# Side-chain changes in a minibinder against pullulanase

The pullulanase target: MFTIKEYTVETVADPFKILSGERFEFLIDLEVEEDDELHHEAGVKLRVIYAVENGAGRIVKYEFLTADTGKYIDIEMEDDELAMVAQFCDENYGQA

The starting 64-residue binder: SLEDRRALIQITTIDKNGKARYMSEEVPLKNVIEPLKGKPRAELIGKDDKGNTIKVIFILLPVQ

Here is the predicted structure of the unmutated complex.
């Protein structure tokens, strides 16, 4: 289990208007307990591609990354973690 | 049927320093009929409002 600290969000450009709705790229700083499998000495970021269409949002993709080099960490979120992250993205994509 | 076919969209955003960010998404073929034009693969290149280069690759996925 992790907690969300700081984040950034940007709109993913779609100049050819290929995608339905909008896409937002979140880069989220995580706080992870030292004894957690997700823990990394340099820190962990969560990258999320969040789609919004007609006010309805969904996570298209997520990745856990080492904060120093951006290396992929092969760990999946549990359902409650996915729900918490989806709610966070839904509340914050307007800051893009 | 064509309605059931899907395509993969790969979007690469390249900043002025050459640093790339990638995303991909599967979409129904009907959403990308025009850029594919009946071919198994297509590519478009453009720019966003920040001057980044945006490359979009369209790949027709095999029928399951």

The target site combines a largely hydrophobic loop, Val12 to Leu19, with strands carrying Glu10, Arg23, Glu25, Arg47, Arg58 and Lys61 alongside nonpolar Ile49 and Val60. The binder meets it with its own strands.

Every structure and binding outcome here comes from computation, not experiment. Each mutant alters one binder residue in the current lead and is compared with that lead; only improvements carry forward.

## Tryptophan in place of Tyr22

Following this mutation, the target is predicted to be bound better, making the mutant the current lead. Either residue makes a backbone hydrogen bond to target Arg47, while binder Met23 now also meets target Arg23. The benefit may therefore be indirect.

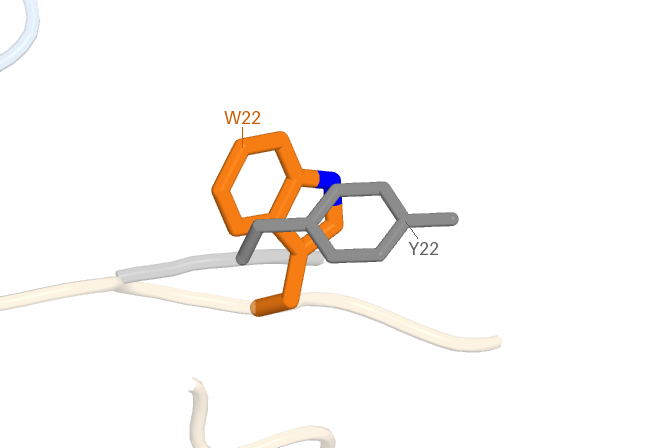
Tryptophan (orange) replaces Tyr22 (gray), with no target residue (otherwise blue) near enough to draw. In every panel, a dashed line is a polar contact in that particular model; the text goes by what most predictions agree on, which may be fewer bonds.

## Arginine in place of Ile9

With arginine here, the binder is expected to grip far worse. Isoleucine rests against target Ile18, whereas the mutant cannot be placed reliably. A charge probably suits this hydrophobic contact poorly.

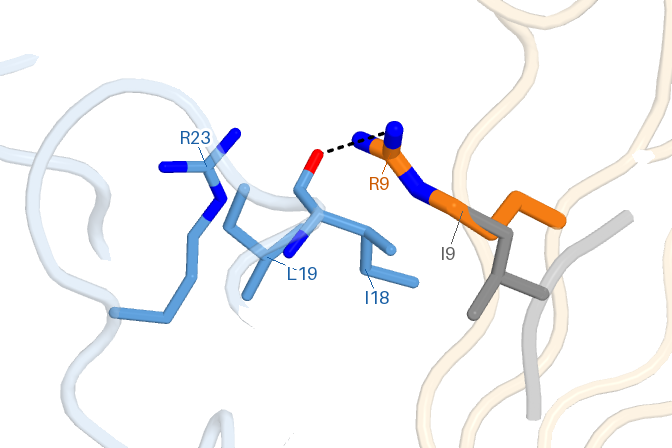
Arginine replaces Ile9, with target Ile18, Leu19 and Arg23.

## Leucine in place of Glu25

Against the target, the leucine mutant is predicted to perform far worse. Glutamate forms salt bridges with target Arg23 and Arg58 and touches Val60. Leucine cannot pair with those charges, which may be why no dependable complex emerges.

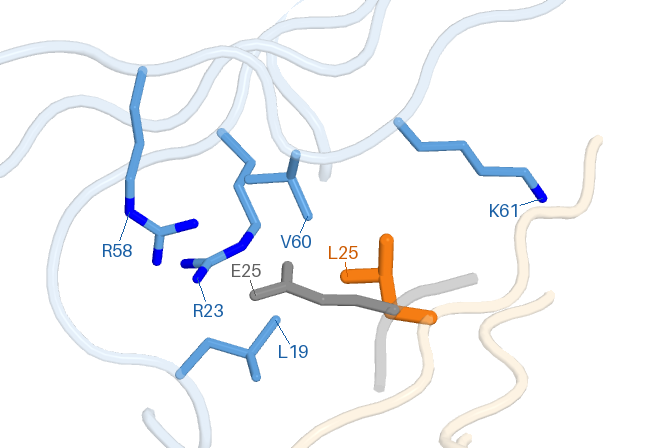
Leucine replaces binder Glu25, with target Arg23, Arg58 and Val60.

## Valine in place of Ile45

Valine here gives a binder modelled as about as tight as the current lead. Both side chains only graze target Phe16, so trimming a carbon apparently costs little.

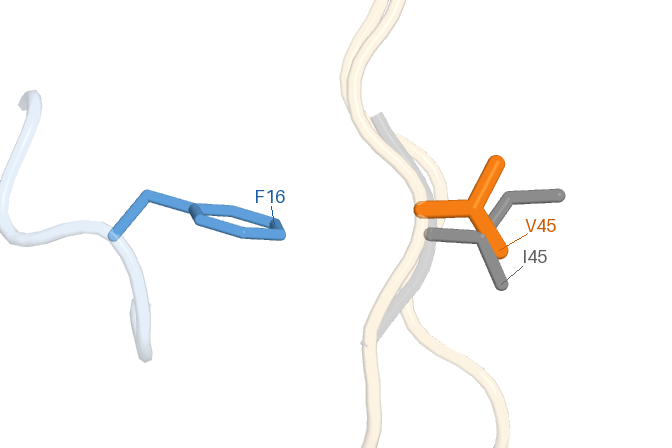
Valine replaces Ile45, with target Phe16.

## Valine in place of Leu44

Following this mutation, predicted binding is worse. Both residues lie against target Phe16, so no lost partner explains it; the shorter valine may cover the ring less well.

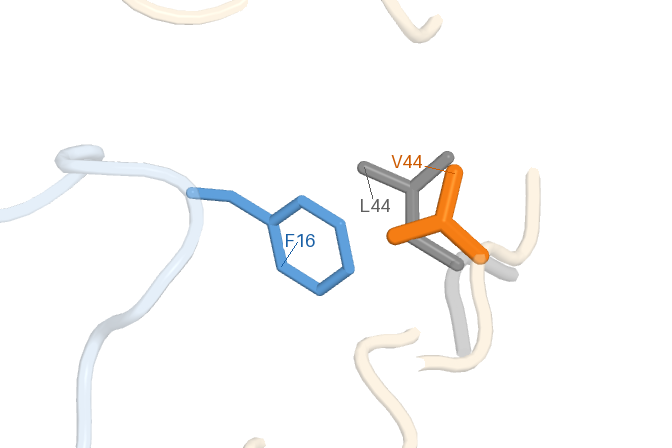
Valine replaces Leu44, with target Phe16.

## Serine in place of Ile11

With serine here, the modelled grip is worse. Ile11 contacts target Leu19 in the current lead, but the mutant's placement is uncertain. A small hydroxyl side chain likely cannot supply the same hydrophobic surface.

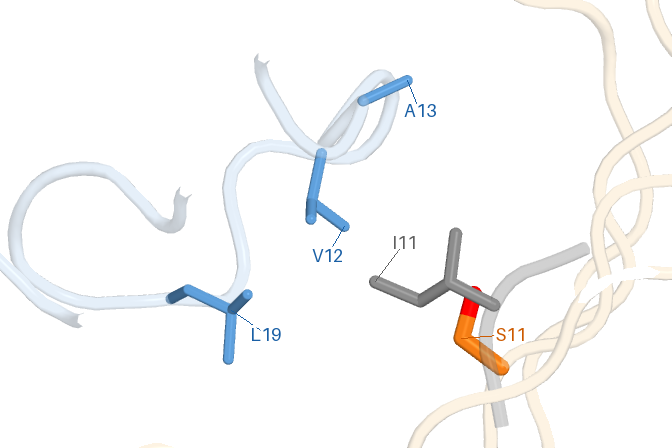
Serine replaces Ile11, with target Val12, Ala13 and Leu19.

## Valine in place of Ile54

This mutant is predicted to perform better and becomes the current lead. Isoleucine touches target Ala13 and Pro15, while valine keeps only Pro15. The contacts alone do not explain the gain, though a smaller residue may sit more comfortably against the loop.

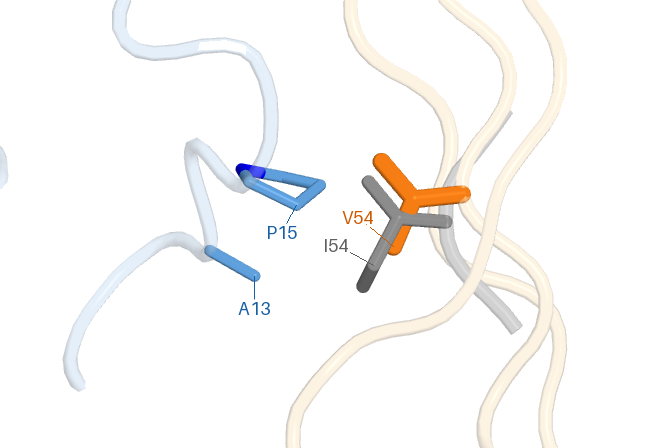
Valine replaces Ile54, with target Ala13 and Pro15.

## Tryptophan in place of Leu44

Tryptophan here yields about the same computed affinity, so leucine stays. The indole keeps target Phe16 and reaches Pro15. Binder Ile11 trades target Leu19 for Val12 and Ala13, binder Arg21 presses against target Glu25, and binder Asp48 leaves target Ala13. These shifts may cancel out.

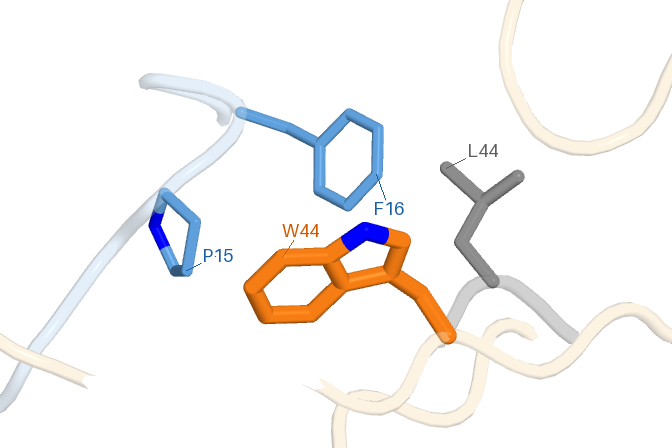
Tryptophan replaces Leu44, with target Pro15 and Phe16.

## Glutamate in place of Arg41

Following this charge reversal, the target is expected to be bound about as well. Neither residue engages it consistently, and binder Asp48 loses target Ala13 at no apparent cost.

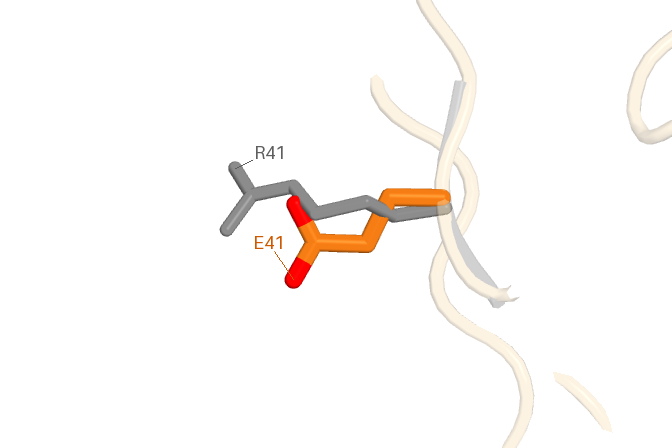
Glutamate replaces Arg41, with no target residue near enough to draw.

## Valine in place of Ile9

With valine here, the predicted grip improves, and the mutation is kept. Like isoleucine, valine meets target Ile18. Binder Ile11 gains target Asp14, while binder Asp48 releases target Ala13. Less bulk, still nonpolar, may let the loop settle against this strand.

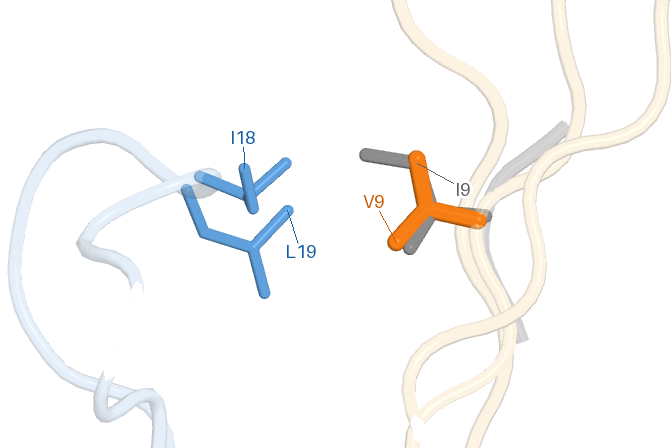
Valine replaces Ile9, with target Ile18 and Leu19.

## Leucine in place of Phe58

The leucine mutant is computed to perform better and takes over as the current lead. It preserves the ring's contact with target Ile18, and binder Val9 now reaches target Leu19 too. A smaller aliphatic residue plausibly allows a closer fit.

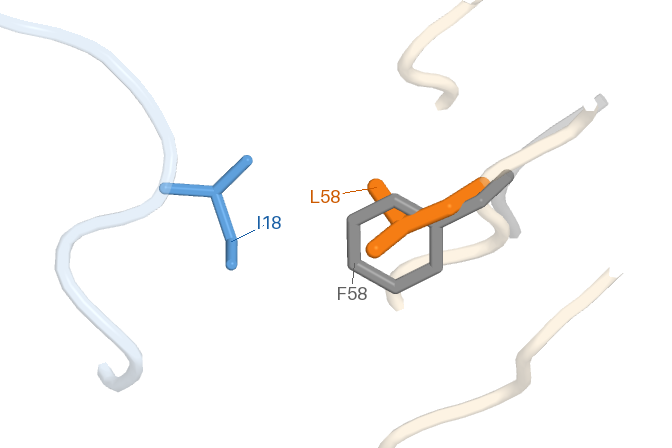
Leucine replaces Phe58, with target Ile18.

## Tyrosine in place of Leu58

Tyrosine here produces a far looser predicted binder. Unlike leucine, it has no lasting hold on target Ile18, which meets binder Ile33 and Leu36 instead. Target Leu19 passes from binder Ile11 to Val27, and binder Val56 loses target Phe16. Since phenylalanine keeps the Ile18 contact, I suspect the hydroxyl, beyond ring size alone, upsets the fit.

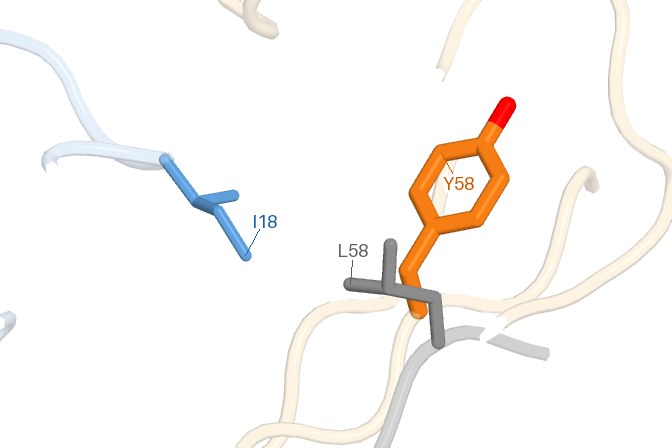
Tyrosine replaces Leu58, with target Ile18.

## Isoleucine in place of Glu25

Following this mutation, modelled binding is far worse. Isoleucine retains target Val60 and adds Leu19, but the salt bridges to target Arg23 and Arg58 vanish, and binder Ile11 loses target Asp14 and Leu19. As with leucine, hydrophobic surface seems a poor substitute for charge.

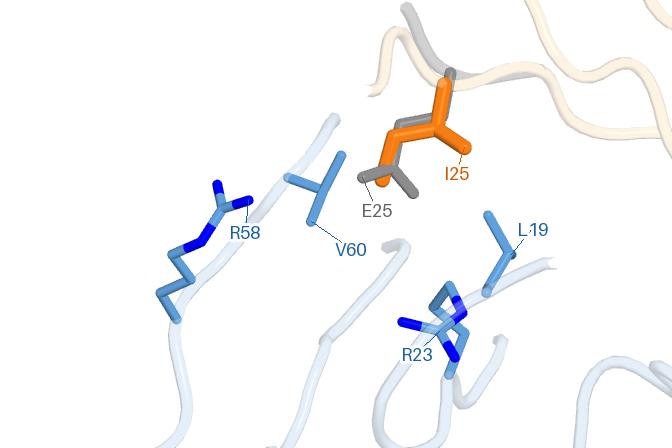
Isoleucine replaces binder Glu25, with target Leu19, Arg23, Arg58 and Val60.

## Lysine in place of Arg6

With lysine here, the binder is expected to grip about the same. The positive charge is conserved, and neither side chain has a persistent partner on the target.

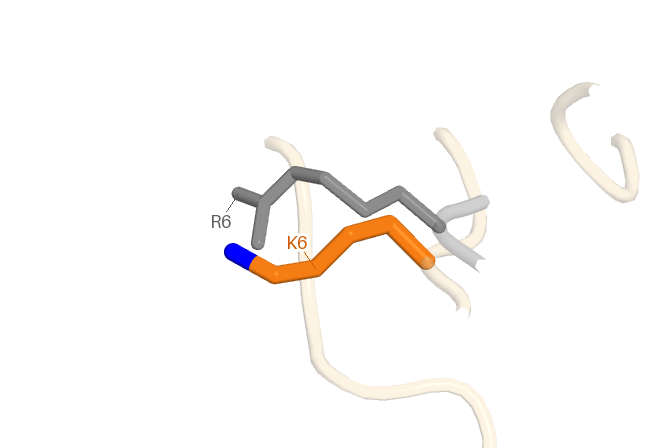
Lysine replaces Arg6, with no target residue near enough to draw.

## Phenylalanine in place of Ile45

This mutant is predicted to perform on par with the current lead. Like isoleucine, the ring merely brushes target Phe16, although binder Met23 picks up target Leu19. With valine also neutral, the position looks peripheral.

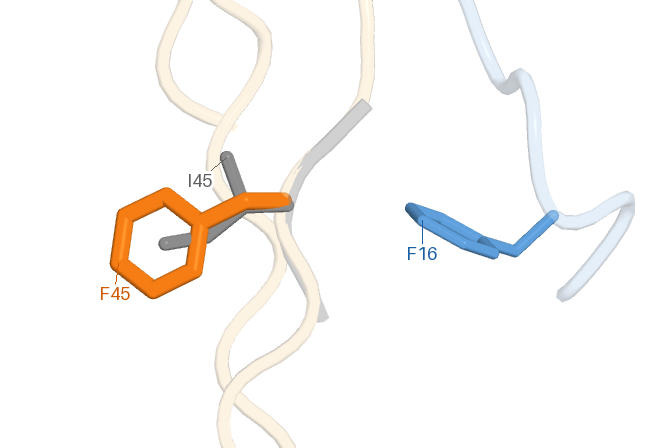
Phenylalanine replaces Ile45, with target Phe16.

## Tyrosine in place of Val9

Tyrosine here gives a binder computed to be far looser. It keeps valine's contacts with target Ile18 and Leu19 and hydrogen-bonds to target Asp14, while binder Asn31 bonds to the target's Ile18 backbone. Yet binder Ile11 loses both Asp14 and Leu19. The ring probably displaces packing worth more than the new bonds, and bulk could also contribute to arginine's result here.

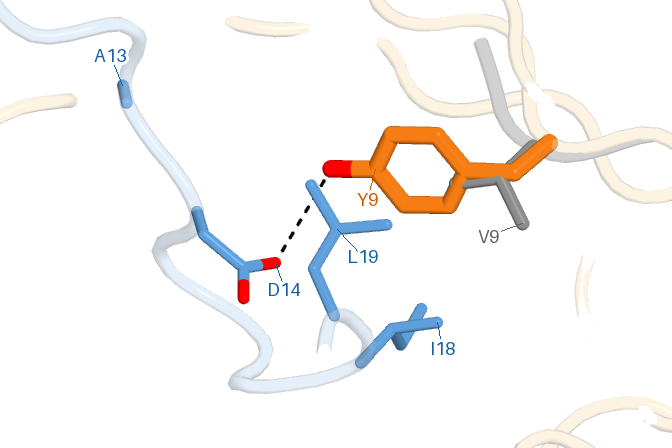
Tyrosine replaces Val9, with target Asp14, Ile18 and Leu19.

## Serine in place of Glu3

Following this mutation, predicted binding is essentially unchanged. The position lies in a binder loop, where neither residue keeps contact with the target.

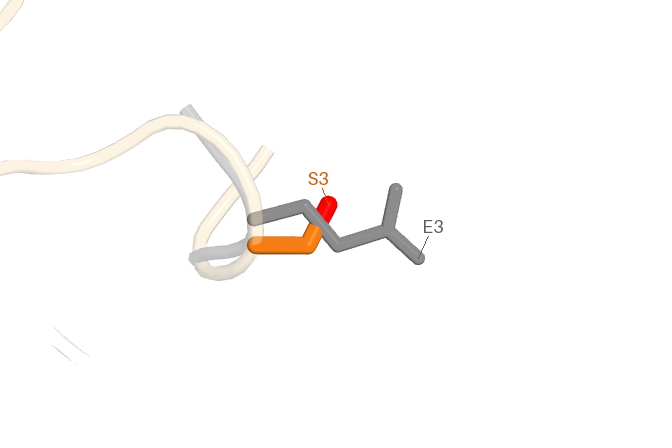
Serine replaces Glu3, with no target residue near enough to draw.

## Tryptophan in place of Glu25

With tryptophan here, the modelled grip is far worse. The indole lies against target Arg23, Ile49, Val60 and Lys61 but forfeits the salt bridges. Backbone hydrogen bonds appear from binder Ser24 and Asn31 to target Lys61 and Ser20, respectively. However, binder Arg21 approaches the like-charged target Arg47, binder Val9 loses target Ile18, and binder Ile11 loses target Asp14 and Leu19. The missing carboxylate, common to every replacement here, is the likeliest cause.

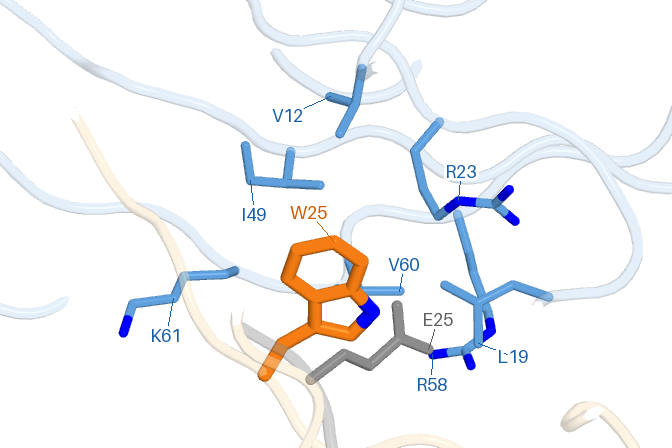
Tryptophan replaces binder Glu25, with target Arg23, Ile49, Arg58, Val60 and Lys61.

## Tryptophan in place of Ile11

Against the target, this mutant is expected to perform far worse. Isoleucine touches target Val12, Asp14 and Leu19; tryptophan exchanges Val12 for Pro15 and Ile18. Binder Asn31 and Val32 also reach target Ile18, and binder Arg21 presses on target Glu25. But binder Val9 loses target Leu19, and binder Met23 loses target Val12 and Arg23. The indole seems to gain its contacts at its neighbours' expense.

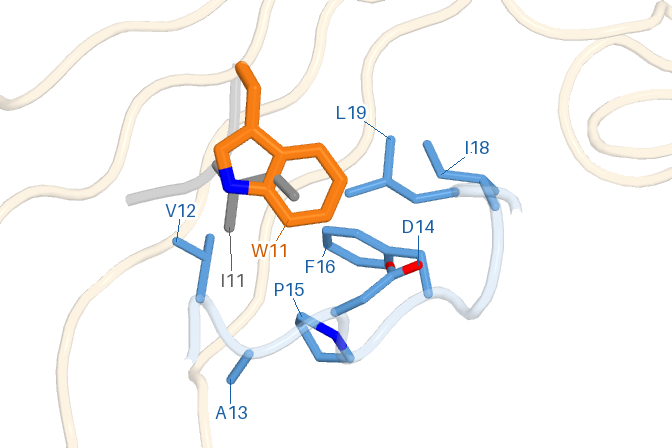
Tryptophan replaces Ile11, with target Val12, Asp14, Pro15, Ile18 and Leu19.

## The resulting design

The best design overall: SLEDRRALVQITTIDKNGKARWMSEEVPLKNVIEPLKGKPRAELIGKDDKGNTVKVILILLPVQ

It carries Trp22, Val54, Val9 and Leu58, has a confidently modelled interface, and is predicted to bind far better than the start.

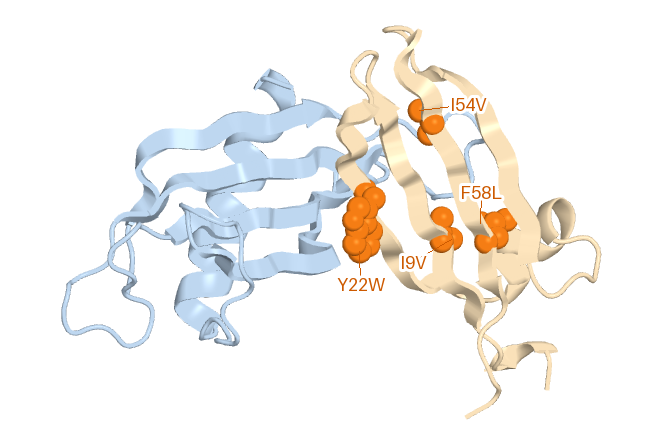
The final complex, target pale blue and binder pale orange, with the changed side chains Val9, Trp22, Val54 and Leu58 as orange spheres.

## What this target wants from a binder

Along the target's strands, the predictions favor complementary charge, notably binder Glu25 paired with target Arg23 and Arg58. Binder Arg21 bridges to target Glu10 and Glu25, and binder Met23 lies against target Val12, Arg23 and Ile49, though neither position is varied. Between them, tryptophan is preferred to tyrosine at 22, where the contact with target Arg47 is a backbone hydrogen bond.

Against the target's loop, they favor modest aliphatic side chains: binder Val9 and Leu58 on target Ile18, binder Ile11 on target Val12, Asp14 and Leu19, binder Val54 on target Pro15, and binder Leu44 and Val56 on target Phe16. Smaller is not always better, since position 44 accepts tryptophan but fares worse with valine. Binder positions 3, 6, 41 and 45 are indifferent to the changes tried.

The predictions argue against hydrophobic replacements for binder Glu25, arginine or tyrosine at 9, serine or tryptophan at 11, and tyrosine at 58. They favor a side chain that preserves its neighbours' packing over one that adds contacts while disturbing it.